A surface of aromatic rings mixed with polar groups poses a double problem: a binder must cover the nonpolar faces while offering partners to any hydroxyl or backbone group it takes away from water. Our target, an antibiotic biosynthesis monooxygenase from Enterobacterales, presents such a surface across a helical stretch and nearby strands.

Target sequence: MTHPHGMLFVATNVAAEDEADFNQWYDHEHVAERVAIDGFLSGTRYQALDAERKYLGLYETRSLETFTSADYYAAFTRQTPWSVKNLERMITPVHRVCAITQQHGQGSGSHLAVLTL

The starting binder is a 118-residue nanobody: QVQLQESGGGLVQAGGSLRLSCAASGSTFSTYDLGWYRQAPGKEREFVAAIEWEGGGSYADSVKGRFTISRDNAKNTVYLQMNSLKPEDTAVYYCAVISLEGGGAPYWGQGTQVTVSS

Predicted starting complex, target first:
């Protein structure tokens, strides 16, 4: 019996003067740090073409239980000063923990559409 | 802003028990996980236990079976029952608010000292 994979959806804005450092941090340190946590399978970043929040991070996990695991909670004690600074720069972030209950097709593209039903 | 106030620390003999409390105040409340972390002198802060809004608990391996986390959502308070204490449990214990919806760093309390003598 297989459990649904989990997903972490993080969308945010950042002040214009902070964007360069924020993107360097996110691209070169933060995604890799999250994916290194036991139970995280992948992480992908998107920049909005048409959305309320300019930056999106999506992570897939082995299950929803990843987000209440000891390894996940322990990661909060190992945040670098760079991470602490950039996490505090997030403006009105939206953070959702989801189960992936359906998945169709294979592969990936360069663009993502997000629809809330 | 969230304010966290820990209490219940103290000096105890090995094998004894303590109960820590942490009251949260001054926040606009949404669903939060609450946790306990600890820091011994000269060491990095480490995870001890966390509890979901709806009551599921998670524990570091070093405390499983000895420590129990619980919460009273009406009082915005989290508790850590520490039994069978060992000298290795000596540390400053910090309460934390862990906001999955915010994605940010935890909000930390001021800490309460626990000292376990052999």
């Amino acid at each position: 019996m297989t459990h649904p994979h989990g997903m972490l959806f993080v969308a945010t804005n950042v002040a214009a003067e902070d964007e360069a450092d924020f993107n360097q941090w996110y691209d070169h340190e933060h995604v890799a740090e999250r994916v290194a946590i036991d139970g995280f399978l992948s992480g992908t970043r998107y920049q909005a073409l048409d959305a309320e929040r300019k930056y999106l991070g999506l992570y897939e996990t082995r299950s929803l239980e990843t987000f209440t695991s000891a390894d996940y909670y322990a990661a909060f004690t190992r945040q670098t000063p760079w991470s602490v600074k950039n996490l505090e720069r997030m403006i009105t972030p939206v953070h959702r923990v989801c189960a992936i209950t359906q998945q169709h097709g294979q592969g990936s593209g360069s663009h993502l559409a997000v629809l809330t039903l | 802003q969230v304010q966290l106030q820990e209490s219940g620390g103290g000096l105890v003999q090995a094998g004894g028990s303590l109960r820590l409390s942490c009251a949260a105040s001054g926040s606009t409340f949404s669903t939060y996980d609450l946790g306990w972390y600890r820091q011994a002198p000269g060491k990095e802060r480490e995870f001890v236990a966390a509890i979901e809004w709806e009551g599921g608990g998670s524990y570091a391996d070093s405390v499983k079976g000895r420590f129990t986390i619980s919460r009273d959502n009406a009082k915005n308070t989290v508790y850590l029952q520490m039994n069978s204490l060992k000298p290795e449990d000596t540390a400053v214990y910090y309460c934390a608010v862990i906001s999955l919806e915010g994605g940010g760093a935890p909000y930390w309390g001021q800490g309460t000292q626990v000292t376990v003598s052999s």

All structures and effects on binding here are computed predictions, not measurements. Numbering is sequential along each chain rather than by an antibody scheme, and residues belong to the binder unless labelled as the target's.

At the outset, Asp33, Tyr37, Phe47, Ala50, Ser58 and Ile98 surround target Tyr73. In CDR3, Ile98 and Pro106 lie against target Phe76, while the backbone of Leu100 and Glu101 hydrogen-bonds to target His95.

For predicted binding, Ile98Val + Leu100Gly + Glu101Ser is harmful. The mutant cannot be placed reliably, so its contacts are unknown. All three side chains shrink, plausibly leaving less surface to cover target Tyr73, Phe76 and His95.

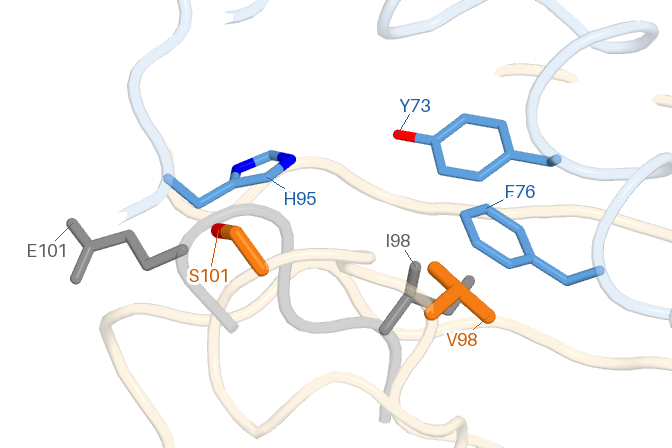
Glu101Ser and Ile98Val, overlaid on the parent pose near target Tyr73, Phe76 and His95, with old side chains gray, new ones orange and target residues blue. These views use one predicted model apiece and draw its polar contacts as dashes; the text counts only contacts that most of the models share.

Versus the parent sequence, Leu100Gly + Glu101Asp + Gly102Lys is predicted to bind about equally well, and is not kept. Gly100 gives up target His95, but Lys102 takes over the packing and backbone bonding there, and Asp101 forms a salt bridge with target Arg34. Gains and losses may cancel.

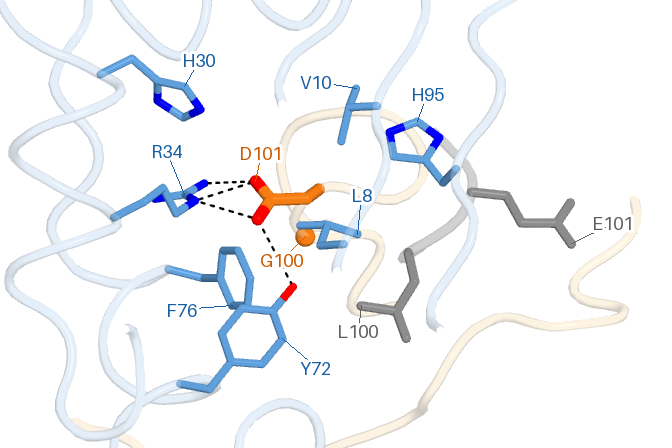
Glu101Asp and Leu100Gly, with the parent overlaid on the new pose, near target Arg34, Phe76 and His95.

Gly104Lys has essentially no predicted effect and is set aside. Like glycine, lysine only grazes target Phe76 and Leu87, though it also reaches toward target Gln79 and Pro93. A new hydrogen bond from the Arg45 backbone to target Thr77 brings no evident benefit.

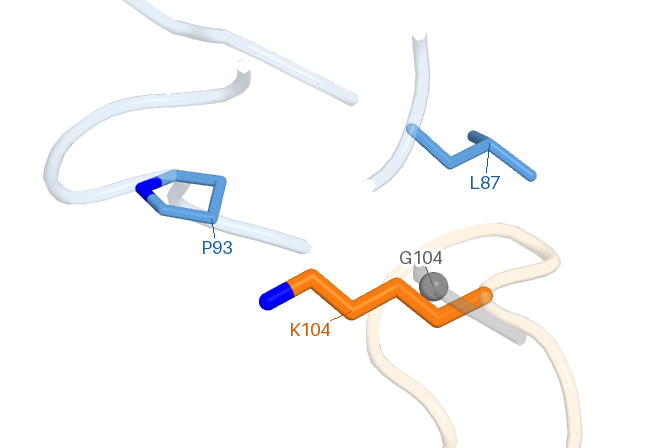
Gly104Lys beside target Leu87 and Pro93.

When Ile98Met + Glu101Asn enters the parent sequence, predicted binding declines. No dependable pose emerges. Flexible methionine may fit target Tyr73 and Phe76 less well than isoleucine, or asparagine may disturb the backbone bonding to target His95.

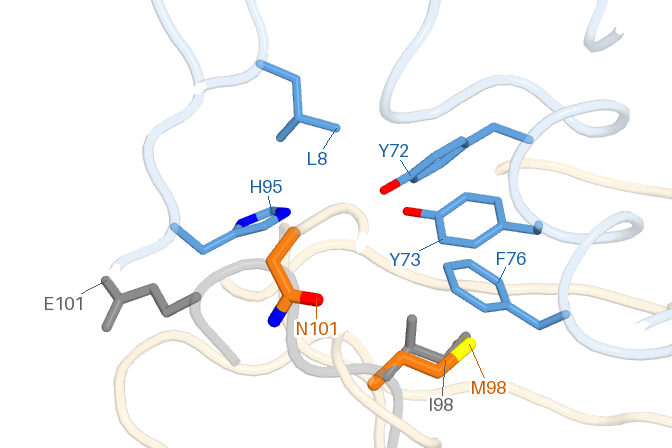
Glu101Asn and Ile98Met, overlaid on the parent pose near target Tyr73, Phe76 and His95.

The Ala50Ile + Gly102Arg form is expected to grip the target less tightly. Its placement is uncertain. In the parent sequence, Ala50 of CDR2 sits against target Tyr73, where isoleucine could crowd the ring, although adding bulk and charge near target His95 could also matter.

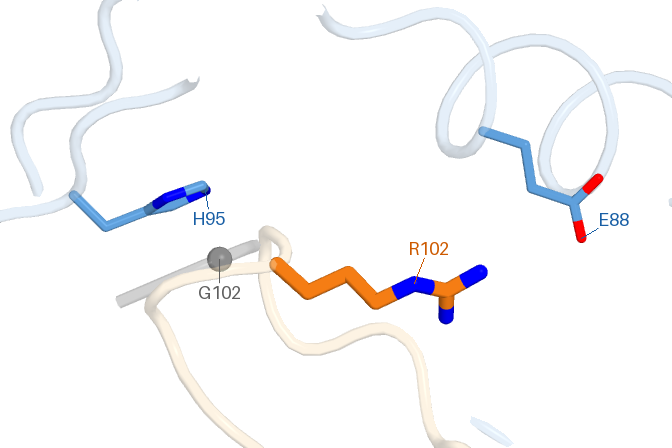
Gly102Arg near target Glu88 and His95.

The Ser58Ala + Ile98Phe mutant is modelled to associate about as readily as the parent sequence, which is retained. Ala58 still meets target Tyr73 but has no hydroxyl for the backbone of target Thr68. Phe98 keeps isoleucine's aromatic partners, suggesting room for a ring, while Asp33 loses its packing and Glu101 a backbone hydrogen bond.

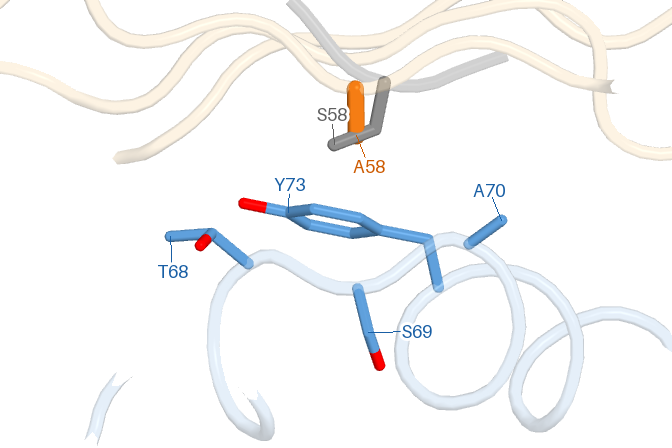
Ser58Ala beside target Thr68, Ser69, Ala70 and Tyr73.

For predicted binding, Gly102Met is beneficial, and it joins the parent sequence. Glycine skims target Pro93 and His95, and methionine only skims target Leu87 and His95, so contacts do not explain the gain. Replacing glycine might restrict CDR3 usefully.

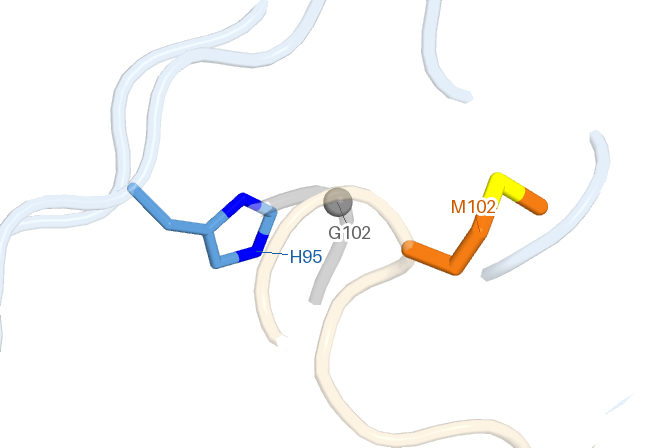
Gly102Met next to target His95.

Versus this new parent sequence, Ala50Val + Tyr59Thr + Leu100Tyr is predicted to be a far weaker binder. It has no trustworthy pose. Tyr59 hardly reached target Ala70, so the likelier causes are a branched residue pressing on target Tyr73, or a bulky phenol where leucine fitted against target His95 and Val97.

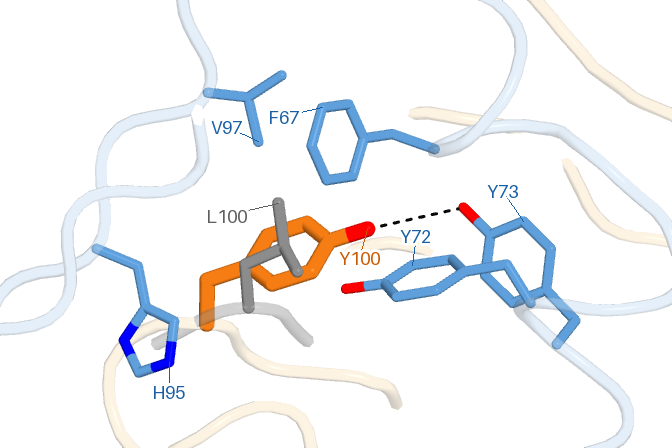
Leu100Tyr among target Phe67, Tyr72, Tyr73, His95 and Val97.

Ser58Asn + Glu101Asn + Met102Ile is computed to be strongly unfavorable. The replacements alter residues that hydrogen-bond to target Thr68 and His95, and remove the helpful methionine. Asn101 now appears in two weakened mutants, but without a reliable pose or a single replacement we cannot assign blame.

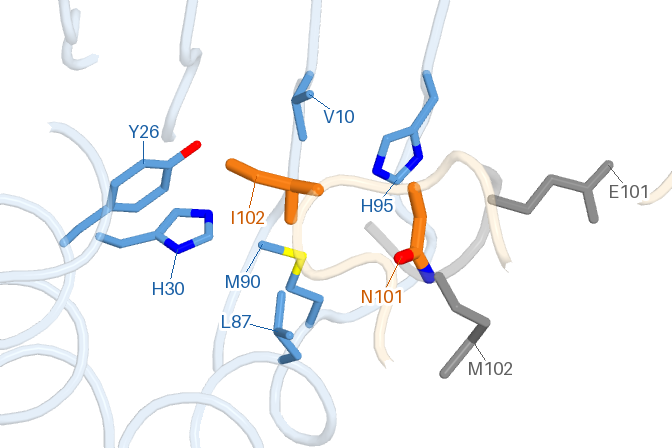
Met102Ile and Glu101Asn, overlaid on the parent pose near target Leu87, Met90 and His95.

When Ser58Thr + Gly104Thr is introduced, predicted binding improves, and both replacements carry forward. Thr58 keeps the bond to the backbone of target Thr68 and, with its extra methyl group, extends its packing from target Tyr73 to target Ser69 and Ala70. Thr104 remains peripheral, making Thr58 the likelier contributor. Elsewhere, Glu101 settles against target His95, while Glu52, Leu100 and Gly103 lose hydrogen bonds.

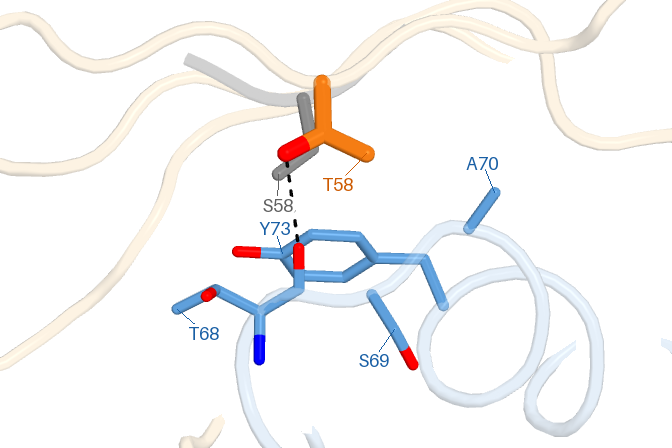
Ser58Thr beside target Thr68, Ser69, Ala70 and Tyr73.

The Thr58Ile + Thr104Arg form is expected to grip less tightly. Isoleucine still packs in this corner but cannot hydrogen-bond to target Thr68, and Arg104 merely brushes target Phe76 and Gln79, as threonine did. Since the Ala58 mutant tolerates losing that bond, the cost may come from nonpolar bulk beside the backbone, or from the arginine.

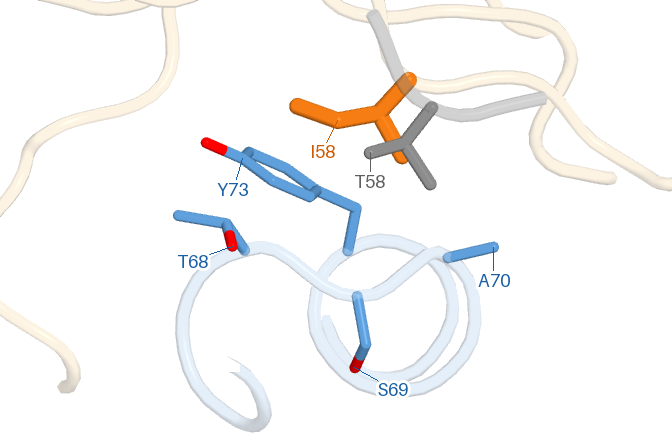
Thr58Ile beside target Thr68, Ser69, Ala70 and Tyr73.

The Trp53Thr + Ile98Leu + Glu101Pro mutant is modelled to associate more readily, and becomes the parent sequence. Where glutamate met only target His95, proline also covers target Leu8 and Val97; its rigid, nonpolar ring plausibly suits these strand residues. Leu98 keeps target Tyr73 and Phe76, Leu100 gains target Tyr72 and Phe76, and Met102 gains target Gln79. Position 53 makes no lasting contact before or after, and no replacement can be credited alone.

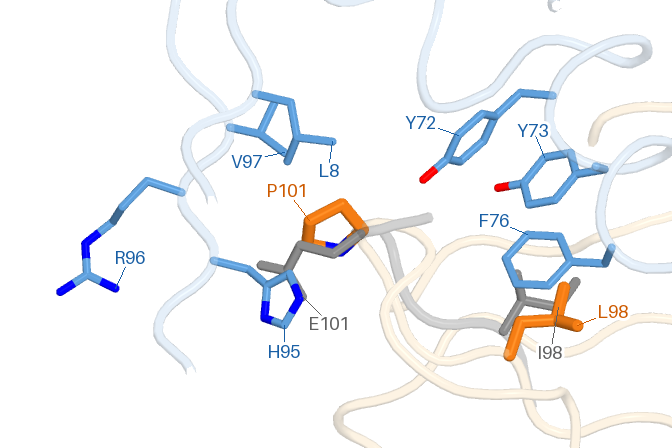
Glu101Pro and Ile98Leu among target Leu8, Tyr73, Phe76, His95 and Val97.

For predicted binding, Asp33Pro + Leu100Met + Pro101Arg is harmful. Pro33 in CDR1 cannot keep aspartate's hydrogen bond to target Tyr73, although Glu52 supplies one. Met100 trades packing against the aromatic rings for a backbone bond to target Tyr72, and Arg101 retains only target His95. Reduced nonpolar coverage is a likely cause.

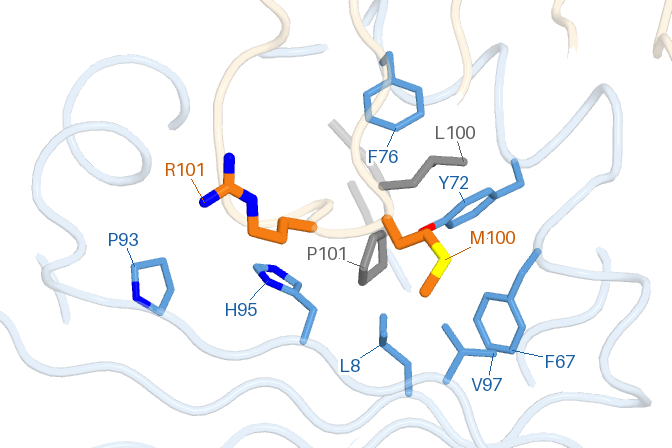
Leu100Met and Pro101Arg among target Leu8, Tyr72, Phe76, His95 and Val97.

Versus the parent sequence, Asp33Asn + Pro106Lys is predicted to be the weaker binder. Asparagine, despite resembling aspartate, loses the bond to target Tyr73, suggesting that a carboxylate is the better acceptor here. Lys106 leaves target Phe76, and Pro101 leaves target Leu8. New hydrogen bonds from Leu100 and Thr104 apparently do not compensate.

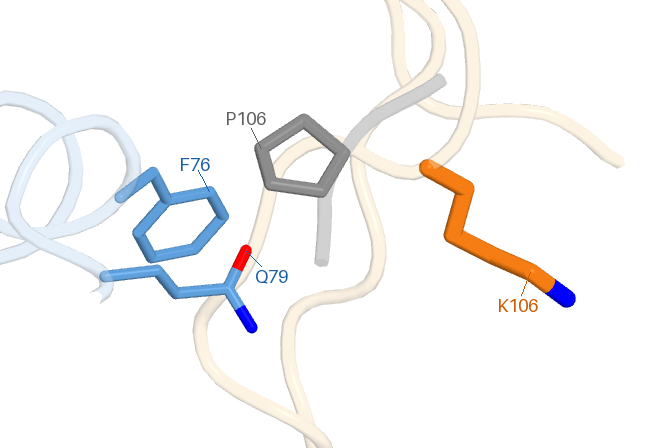
Pro106Lys near target Phe76 and Gln79.

Asp33Gly + Ala50Leu + Pro101Thr is computed to be unfavorable. Gly33 forfeits the bond to target Tyr73, and Thr101 releases target Leu8 and Val97. Leu50 still contacts target Tyr73, but Leu98 no longer does, and Leu100 loses target Tyr72 and Phe76. The larger residue at 50 may displace CDR3 from the rings.

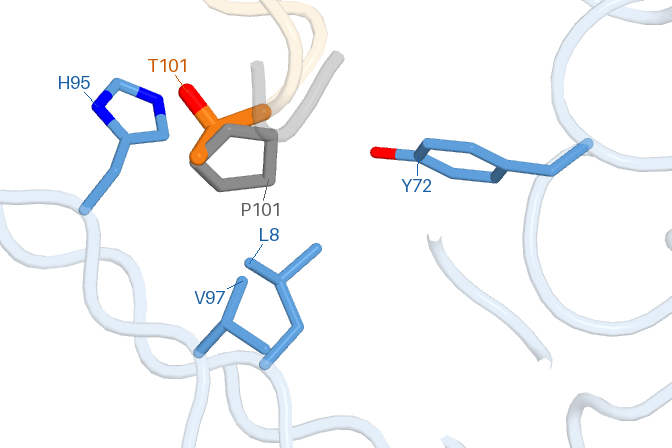
Pro101Thr near target Leu8, Tyr72, His95 and Val97.

When Leu100Ile is introduced, predicted binding improves, and the replacement is kept. Isoleucine holds target Tyr72 and Phe76 but drops target Tyr73. Met102 also loses a backbone bond to target Arg34, and Ala105 its contact with target Val84. These losses do not explain the gain; perhaps branching near the backbone steadies the loop.

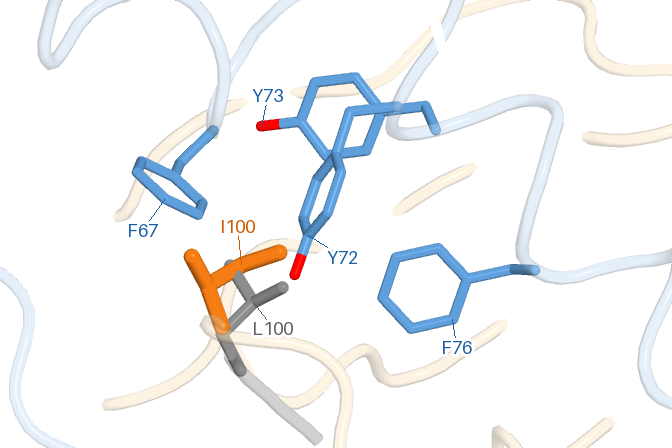
Leu100Ile among target Phe67, Tyr72, Tyr73 and Phe76.

The best design overall carries Trp53Thr + Ser58Thr + Ile98Leu + Leu100Ile + Glu101Pro + Gly102Met + Gly104Thr. It is predicted to bind far better than the start, with moderate confidence in its modelled interface.

Final sequence: QVQLQESGGGLVQAGGSLRLSCAASGSTFSTYDLGWYRQAPGKEREFVAAIETEGGGTYADSVKGRFTISRDNAKNTVYLQMNSLKPEDTAVYYCAVLSIPMGTAPYWGQGTQVTVSS

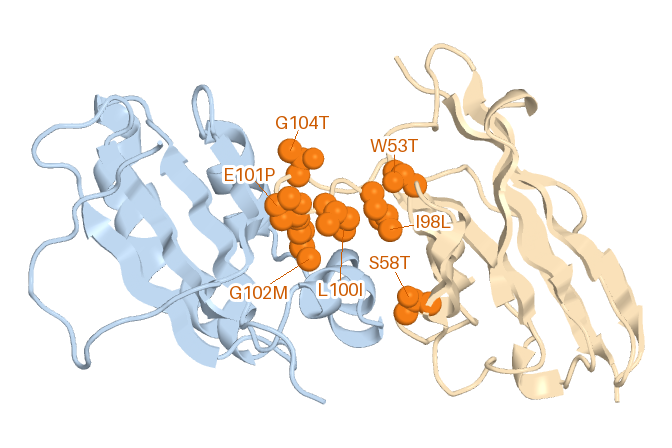
The final complex, with the target pale blue, the binder pale orange and side chains that differ from the start as orange spheres.

Against this target, the predictions favor nonpolar cover supported by a few well-placed hydrogen bonds. Around target Tyr73, that means a carboxylate at 33, a small residue at 50, the framework aromatics Tyr37 and Phe47, and threonine at 58 to combine packing with a bond to target Thr68. In CDR3, they favor Leu98, Ile100 and Pro106 against the target's aromatic rings, proline at 101 over the strands, and methionine at 102, which ends up against target Arg34, Tyr72, Ala75, Phe76 and Gln79. They disfavor removing Asp33, enlarging Ala50, putting isoleucine at 58, and exchanging Pro101 or Pro106 for polar or charged residues, though each of these cautions rests on combined replacements.